# Side-chain swaps in a minibinder against the Graf Rho-GAP domain

The surface this binder covers lies on the Rho-GAP domain of Graf, a Rho GTPase-activating protein from Drosophila melanogaster. Built from helices and their connecting loops, it has a polar stretch rich in arginine, lysine and serine, and a largely hydrophobic stretch of valine, isoleucine and proline. The binder is an 88-residue minibinder.

Target sequence: YHLDEAGFMFIRRCIQVLEIRGLEDEGIYRKSGVGTKISKLLALGLNQKESDDVFVDDKYRDLMESNTIASALKMYLRNLNEPLMTYQYHSDFIEAAKQETLNQRVNEVHKLVYKLPQPNFQMLDMVICHLTDVSRKYEKNKMSVFNLGVVFGPTLLRPREESVAAILDIKFNNIVINILIDNYERIF

Starting binder sequence: SSEELLRILLKKLVGSVEVKKISSESVDEESEESLLEKVEKENEDSIPNLWRVKFGGKRYLVIFVYKFDKDGFLKPVPQGAILIELLN

In silico complex, binder last:
Amino acid sequence: YHLDEAGFMFIRRCIQVLEIRGLEDEGIYRKSGVGTKISKLLALGLNQKESDDVFVDDKYRDLMESNTIASALKMYLRNLNEPLMTYQYHSDFIEAAKQETLNQRVNEVHKLVYKLPQPNFQMLDMVICHLTDVSRKYEKNKMSVFNLGVVFGPTLLRPREESVAAILDIKFNNIVINILIDNYERIF
Amino acid sequence: SSEELLRILLKKLVGSVEVKKISSESVDEESEESLLEKVEKENEDSIPNLWRVKFGGKRYLVIFVYKFDKDGFLKPVPQGAILIELLN
Repeated sequence: YHLDEAGFMFIRRCIQVLEIRGLEDEGIYRKSGVGTKISKLLALGLNQKESDDVFVDDKYRDLMESNTIASALKMYLRNLNEPLMTYQYHSDFIEAAKQETLNQRVNEVHKLVYKLPQPNFQMLDMVICHLTDVSRKYEKNKMSVFNLGVVFGPTLLRPREESVAAILDIKFNNIVINILIDNYERIF
Repeated sequence: SSEELLRILLKKLVGSVEVKKISSESVDEESEESLLEKVEKENEDSIPNLWRVKFGGKRYLVIFVYKFDKDGFLKPVPQGAILIELLN
């Protein structure tokens, strides 16, 4: 997938639906949708014709399940040709998460977010804003900031080199996402 | 072997490692999603987390499995991993 206008529209529409009807669903982003429905939603949503809107047409109502939409959103982001937080800054984000104090970690992550190309920043802003809303409904959905970090860590932030060293740093990958969600208003 | 060394490294990070071999020449988005769905169904109330790894001239998938505790909170470290060698 490409970080392009179709992708922005698709993610925006997914978030719109989930913000209205999905935030209180237990295990949102944890529970998987049905694979064939996810693939169909992605194909239709990324290749929308003006006369055939997958998000509103009654013939696609069975694709509008929260877990299907959440899984399609994750699948788009995970399978971008370059990760949303870029290959260039991957090691810098990991090193930021290794700083000794919380304030140092947040400050370094904040600086790095503003180095991202503008399309990447805009998509990250939209996604993290949504994840903040999800985490605020924790009492209903059981998805803490930590849970969302586990789900979105490898989805948003992955190395160019598929090395063993990268997977040994898995907790720092998740910590970067925790920082983004916990400090959304300060960073964005 | 590279598989055995990788398994030892993963075992230090998690409590258990299951090893599998899959005859696959490609790792695409559909095959990875099918693996994640299968792991989720086989591990009640878990979050699977998939990584691609190249090591010792071979390709692997590593799926970390985070499980929920009795109170519905996700445990802070993965409880297991599935190491999959992609056979050519």

At the outset, the binder's second helix presents glutamates to the polar stretch, around target S32 and R78, while its second and third strands cover target V150, P154, V164, I167 and I170. All the structures and effects described here come from computation, not from experiment.

Each step makes one swap in the parent, meaning the best design so far. Target residues are always labelled as such, and the rest belong to the binder.

1. V62M replaces a valine in the third strand that rests against target I167. This swap is expected to weaken the complex, so the parent keeps its valine. The variant yields no reliable bound structure, which leaves us without new contacts to inspect. The longer methionine may fit poorly, or the strand may prefer a β-branched residue, but both ideas are conjecture.

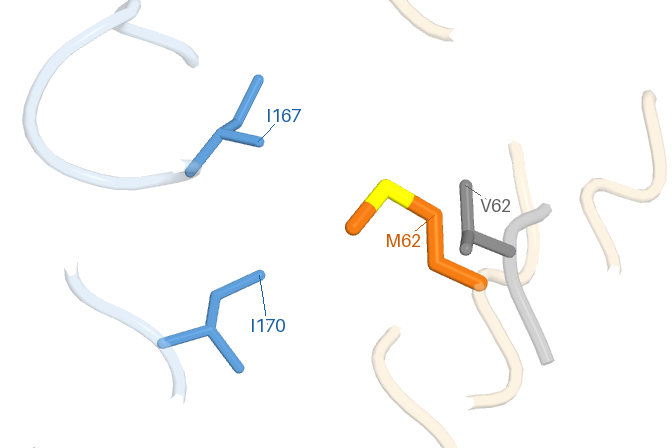
V62M beside target I167 and I170, with the old side chain in gray, the new one in orange and target residues in blue. These views use one predicted model apiece and draw its polar contacts as dashes; the description keeps to bonds found in a majority of the models.

2. E40L changes a glutamate in the second helix that lies against target S32. Upon this swap, the complex is predicted to form more readily, and the variant becomes the parent. The leucine settles against target R30 and K31. Elsewhere, E44 gains a backbone hydrogen bond to target R30, and V62 loses touch with target I167. Arginine and lysine carry their charges on long hydrocarbon stems, and leucine probably profits from covering those stems.

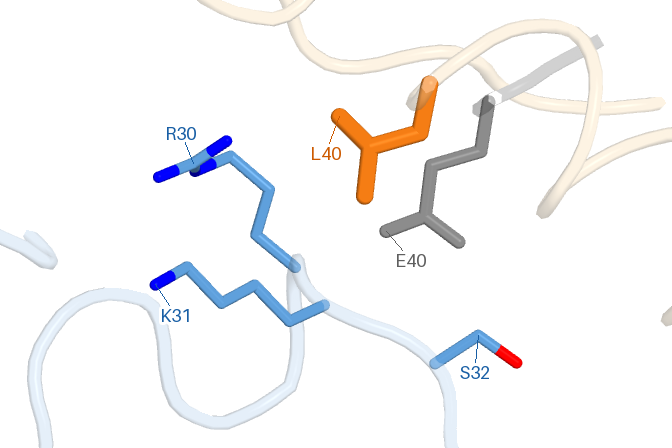
E40L with target R30, K31 and S32.

3. E44P puts proline at the loop position whose backbone now hydrogen-bonds to target R30. With E44P, the binder likely ranks far above the parent, and the swap is carried forward. The backbone bond persists, while E33 leaves target M75 to touch target S32 and S71 and form a salt bridge with target K74. Proline restricts the backbone, so it may hold the loop in a shape suited to binding. The resettled E33 could contribute too, since the contact at position 44 alone does not explain so large a gain.

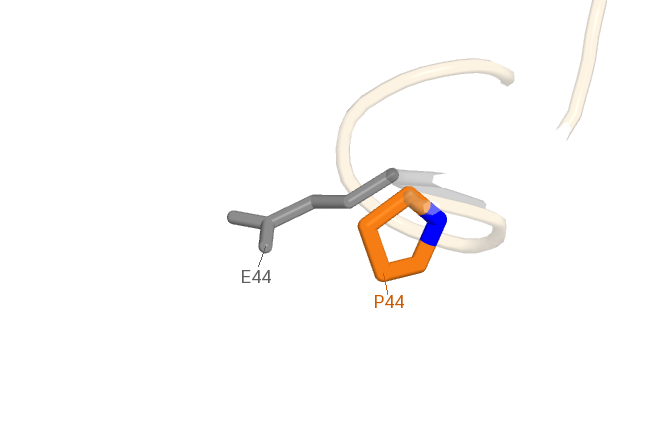
E44P, with no target residue near enough to be drawn.

4. E37K reverses the charge of a second-helix residue that touches target S32. The variant's predicted affinity stays about level with the parent's, and E37 remains. Lysine keeps the contact and adds a hydrogen bond to the backbone of target G33, but W51 loses its packing against target I167, as does K54 against target E162. The gain and the losses may simply cancel.

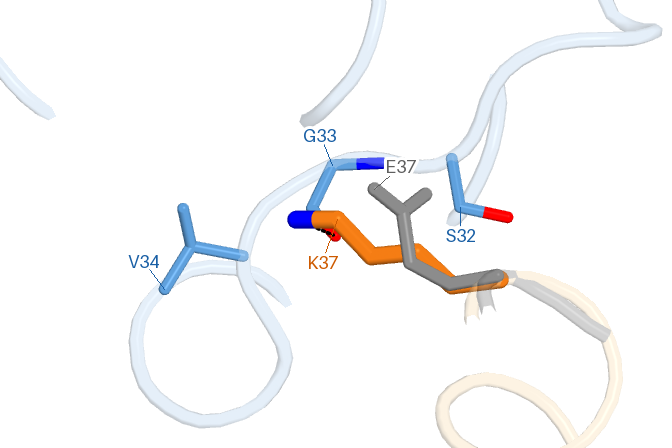
E37K with target S32, G33 and V34.

5. N49Q lengthens a second-strand side chain that hydrogen-bonds to the backbone of target V150 and nestles against target V150 and P154. If I had to sum up the prediction for N49Q in a word, it'd be better, and this variant is the new parent. Glutamine preserves those contacts and adds a hydrogen bond to target N174. Its extra methylene apparently lets the amide reach both partners at once.

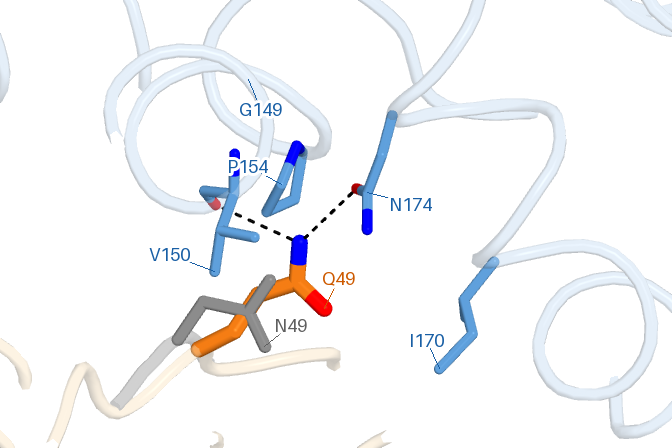
N49Q among target G149, V150, P154, I170 and N174.

6. E33H replaces the second-helix glutamate that now hydrogen-bonds to target S32 and S71 and pairs with target K74. The E33H form is modelled to grip the target about as tightly as the parent, and it is not kept. Histidine finds other partners, bonding to the backbone of target G33 and leaning on target I38 and M75, while I47 picks up target V151. One set of interactions seems to substitute for the other.

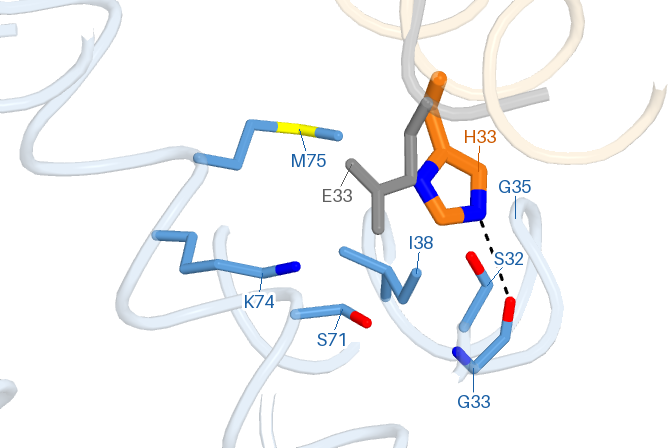
E33H with nearby target residues, including S32, G33, I38, S71, K74 and M75.

7. E37K comes up again, now in the parent carrying Q49, where E37 both touches target S32 and hydrogen-bonds to its backbone. The swap is expected to leave the strength of the complex essentially unchanged, so the parent stands. Lysine again contacts target S32 and bonds to the backbone of target G33, and this time E33 loses its salt bridge to target K74. Because either charge finds a backbone partner on this target loop, the sign of the charge probably matters little.

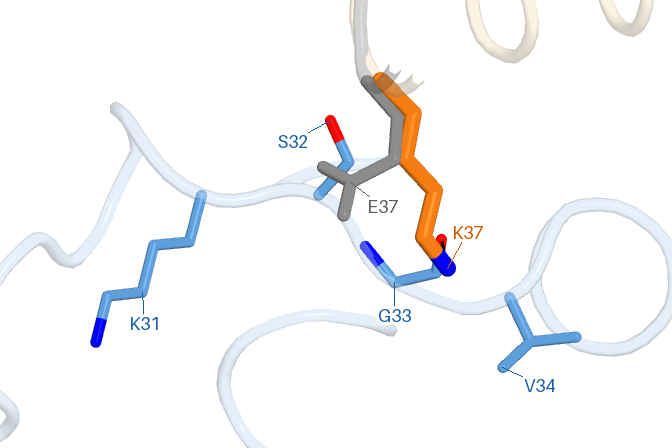
E37K with target K31, S32, G33 and V34.

8. L40Q puts a polar side chain in place of the second-helix leucine lying on target R30 and K31. Upon L40Q, the complex is predicted to form less readily, and leucine stays. Glutamine only grazes those residues. Farther away, L6 and L9 in the first helix lose target V164, and E29 loses its hydrogen bond to target Y1. Both glutamate and glutamine have now fared worse than leucine, which suggests that its advantage comes from nonpolar packing more than from removing a charge.

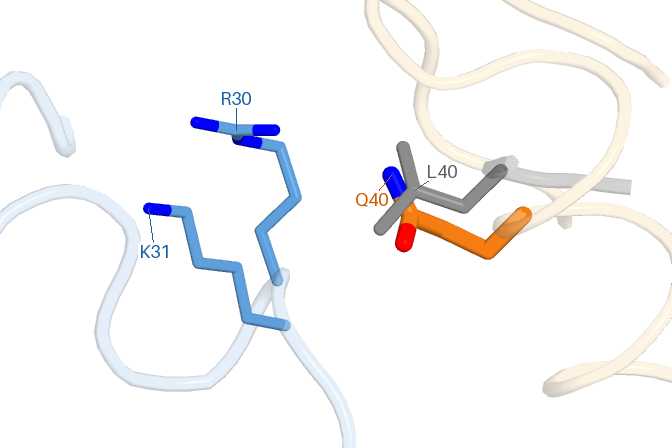
L40Q with target R30 and K31.

9. F73V shrinks a loop phenylalanine that has no lasting contact with the target. With F73V, the binder likely ranks alongside the parent, which is retained. Valine does not engage the target either, and E30 loses its contact with target G35 at no evident cost. Position 73 presumably lies too far toward the margin for this change in size to count.

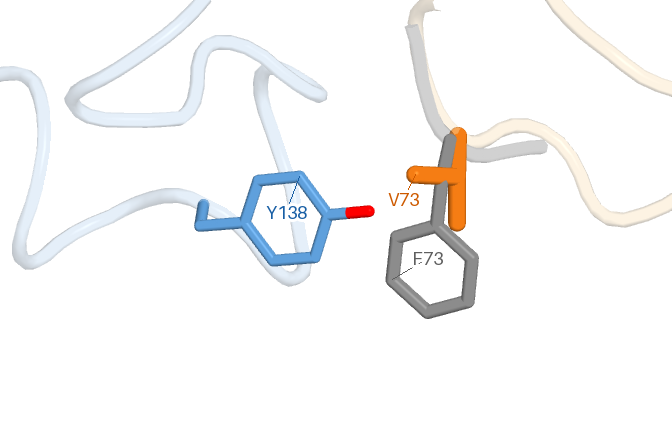
F73V with target Y138.

10. K54R alters a second-strand residue whose backbone hydrogen-bonds to the backbone of target E162. The variant's computed affinity stays roughly level with the parent's, so lysine remains. Arginine preserves the backbone bond and adds a salt bridge to the same glutamate. An ion pair often gains little over leaving both charges in water, which may be why this one brings no benefit.

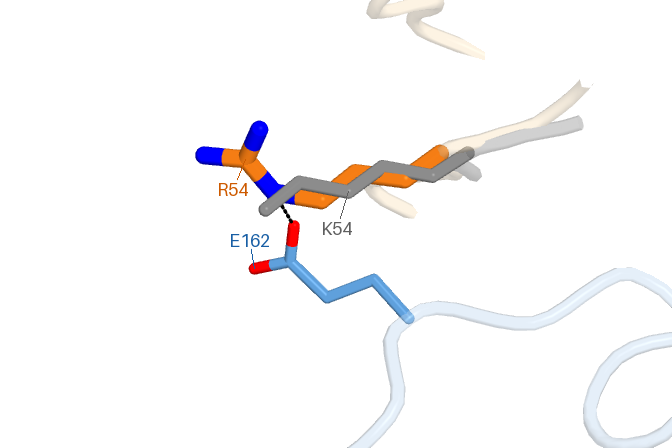
K54R with target E162.

11. Y66W enlarges a third-strand tyrosine that sits against target V150 and hydrogen-bonds to target N174. In a word, the predicted effect is neutral, and the tyrosine is kept. Tryptophan covers target V150 and I170 but gives up the hydrogen bond. E33 also loses its salt bridge to target K74, and E37 its bond to the backbone of target S32. The broader hydrophobic contact plausibly offsets these polar losses.

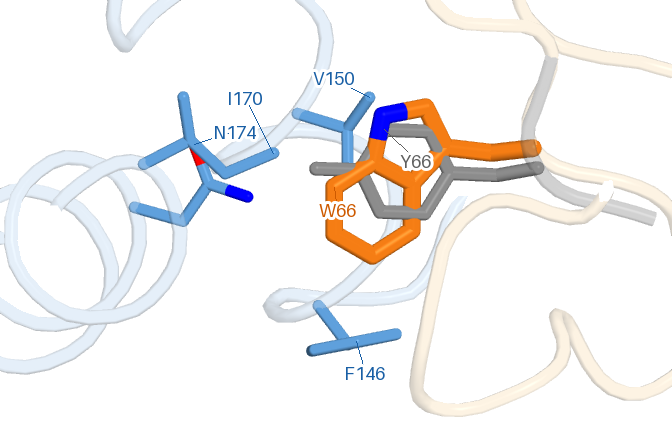
Y66W with target F146, V150, I170 and N174.

12. P78Q replaces a loop proline resting on target I170. The P78Q form is predicted to grip the target far less tightly, and it is discarded. Glutamine hardly reaches target I170, L9 comes away from target V164 and L168, and E29 loses its hydrogen bond to target Y1. Proline probably supplies both a compact nonpolar contact and a stiff loop, and the scattered losses suggest that the binder sits differently without it.

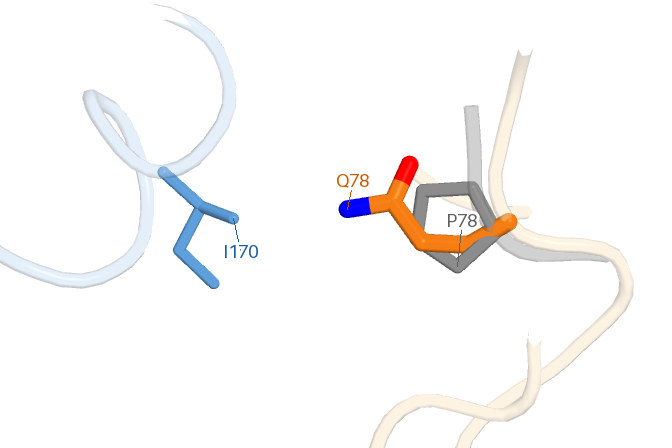
P78Q with target I170.

13. E29W introduces a large aromatic into the second helix, where glutamate hydrogen-bonds to target Y1 and touches target Y1, M75 and N79. The swap is expected to leave the complex about as stable as before, so the parent is unchanged. Tryptophan keeps target M75 and N79 and trades target Y1 for target L42. The new nonpolar contact seems to be worth about as much as the interaction it replaces.

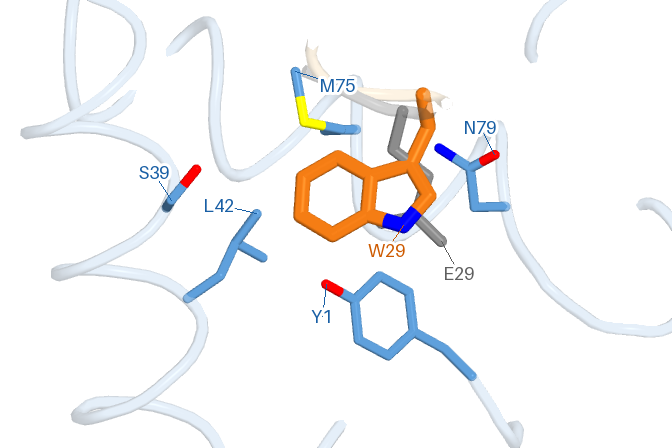
E29W among target Y1, S39, L42, M75 and N79.

14. F55L trims a second-strand phenylalanine that contacts target V164. Upon F55L, the modelled complex forms about as readily, and the swap is not adopted. Leucine still meets target V164, although E29 loses its hold on target Y1 and M75. A medium-sized hydrophobic side chain appears sufficient to cover this valine.

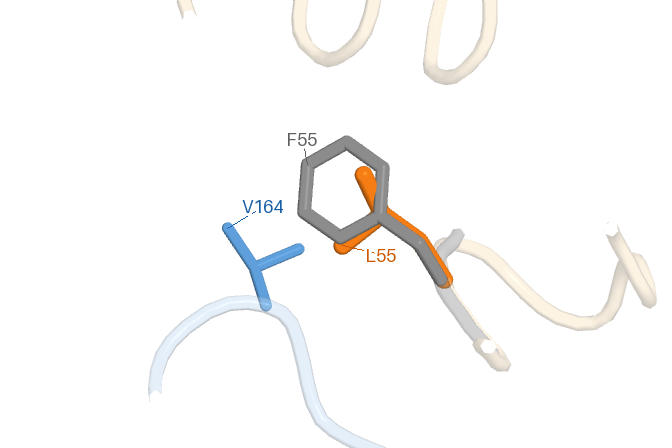
F55L with target V164.

15. E29N puts a shorter, neutral side chain in place of the glutamate that bonds to target Y1 and lies against target M75 and N79. With E29N, the binder likely ranks level with the parent, and glutamate stays. Asparagine confines itself to target N79, adding a hydrogen bond there, while L6 loses target V164. Glutamate, tryptophan and asparagine all fare alike, so I infer that little depends on any particular contact from this position.

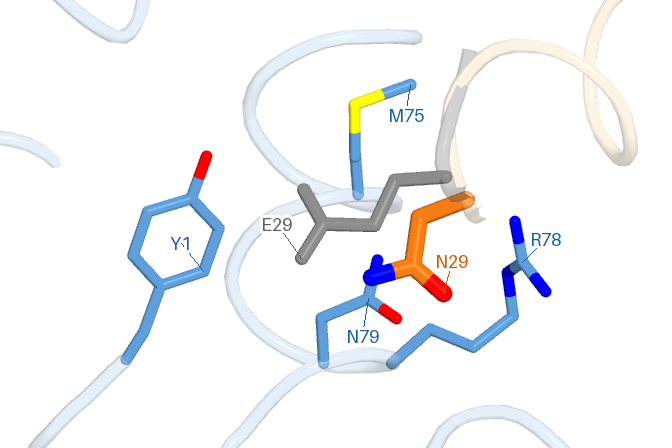
E29N with target Y1, M75, R78 and N79.

16. Q49K substitutes lysine for the second-strand glutamine that links the backbone of target V150 to target N174 and touches target P154. The variant's predicted affinity sinks far below the parent's, and glutamine is retained. No dependable bound arrangement emerges, so contacts cannot tell us why. Asparagine and glutamine are neutral amides that both donate and accept hydrogen bonds. Lysine's longer side chain can only donate, and it may bring an unpaired charge into a mostly nonpolar site.

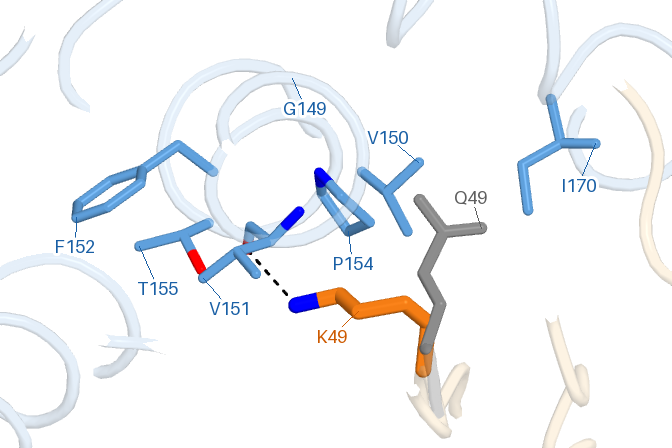
Q49K with surrounding target residues, including V150, V151, P154, T155 and I170.

The best design overall is the parent established in step 5. It carries E40L, E44P and N49Q, has a confidently modelled interface, and is predicted to bind far better than the starting design.

Final binder sequence: SSEELLRILLKKLVGSVEVKKISSESVDEESEESLLEKVLKENPDSIPQLWRVKFGGKRYLVIFVYKFDKDGFLKPVPQGAILIELLN

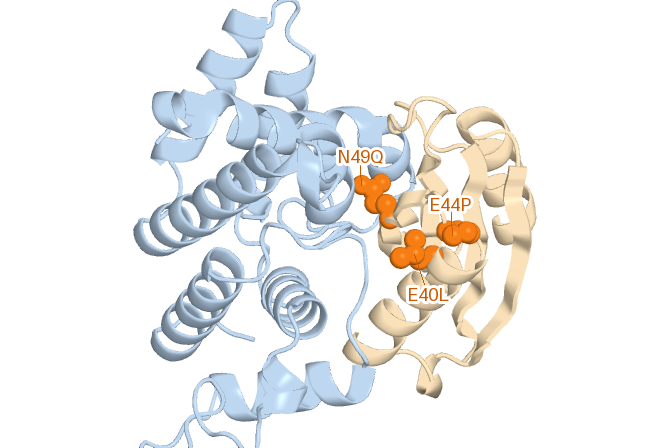
The whole final complex, with the target in pale blue, the binder in pale orange and the side chains that differ from the start as orange spheres.

On the hydrophobic stretch of this target, the predictions favor nonpolar cover with well-placed hydrogen bonds. Position 49 does best with glutamine, a neutral amide long enough to join the backbone of target V150 to target N174, and position 78 favors proline against target I170. W51, V53 and F64 supply much of the surrounding packing, though no swap tests them. Position 55 accepts leucine or phenylalanine, and position 66 tyrosine or tryptophan.

At the target loop bearing R30 and K31, the predictions favor a nonpolar leucine at position 40, despite the nearby positive charges, and proline at position 44, where the backbone makes the bond. They are largely indifferent to the swaps tried at positions 29, 33, 37, 54 and 73, even when a new hydrogen bond or salt bridge appears. The choices they argue against are lysine at 49 and glutamine at 78 above all, followed by a polar side chain at 40 and methionine at 62.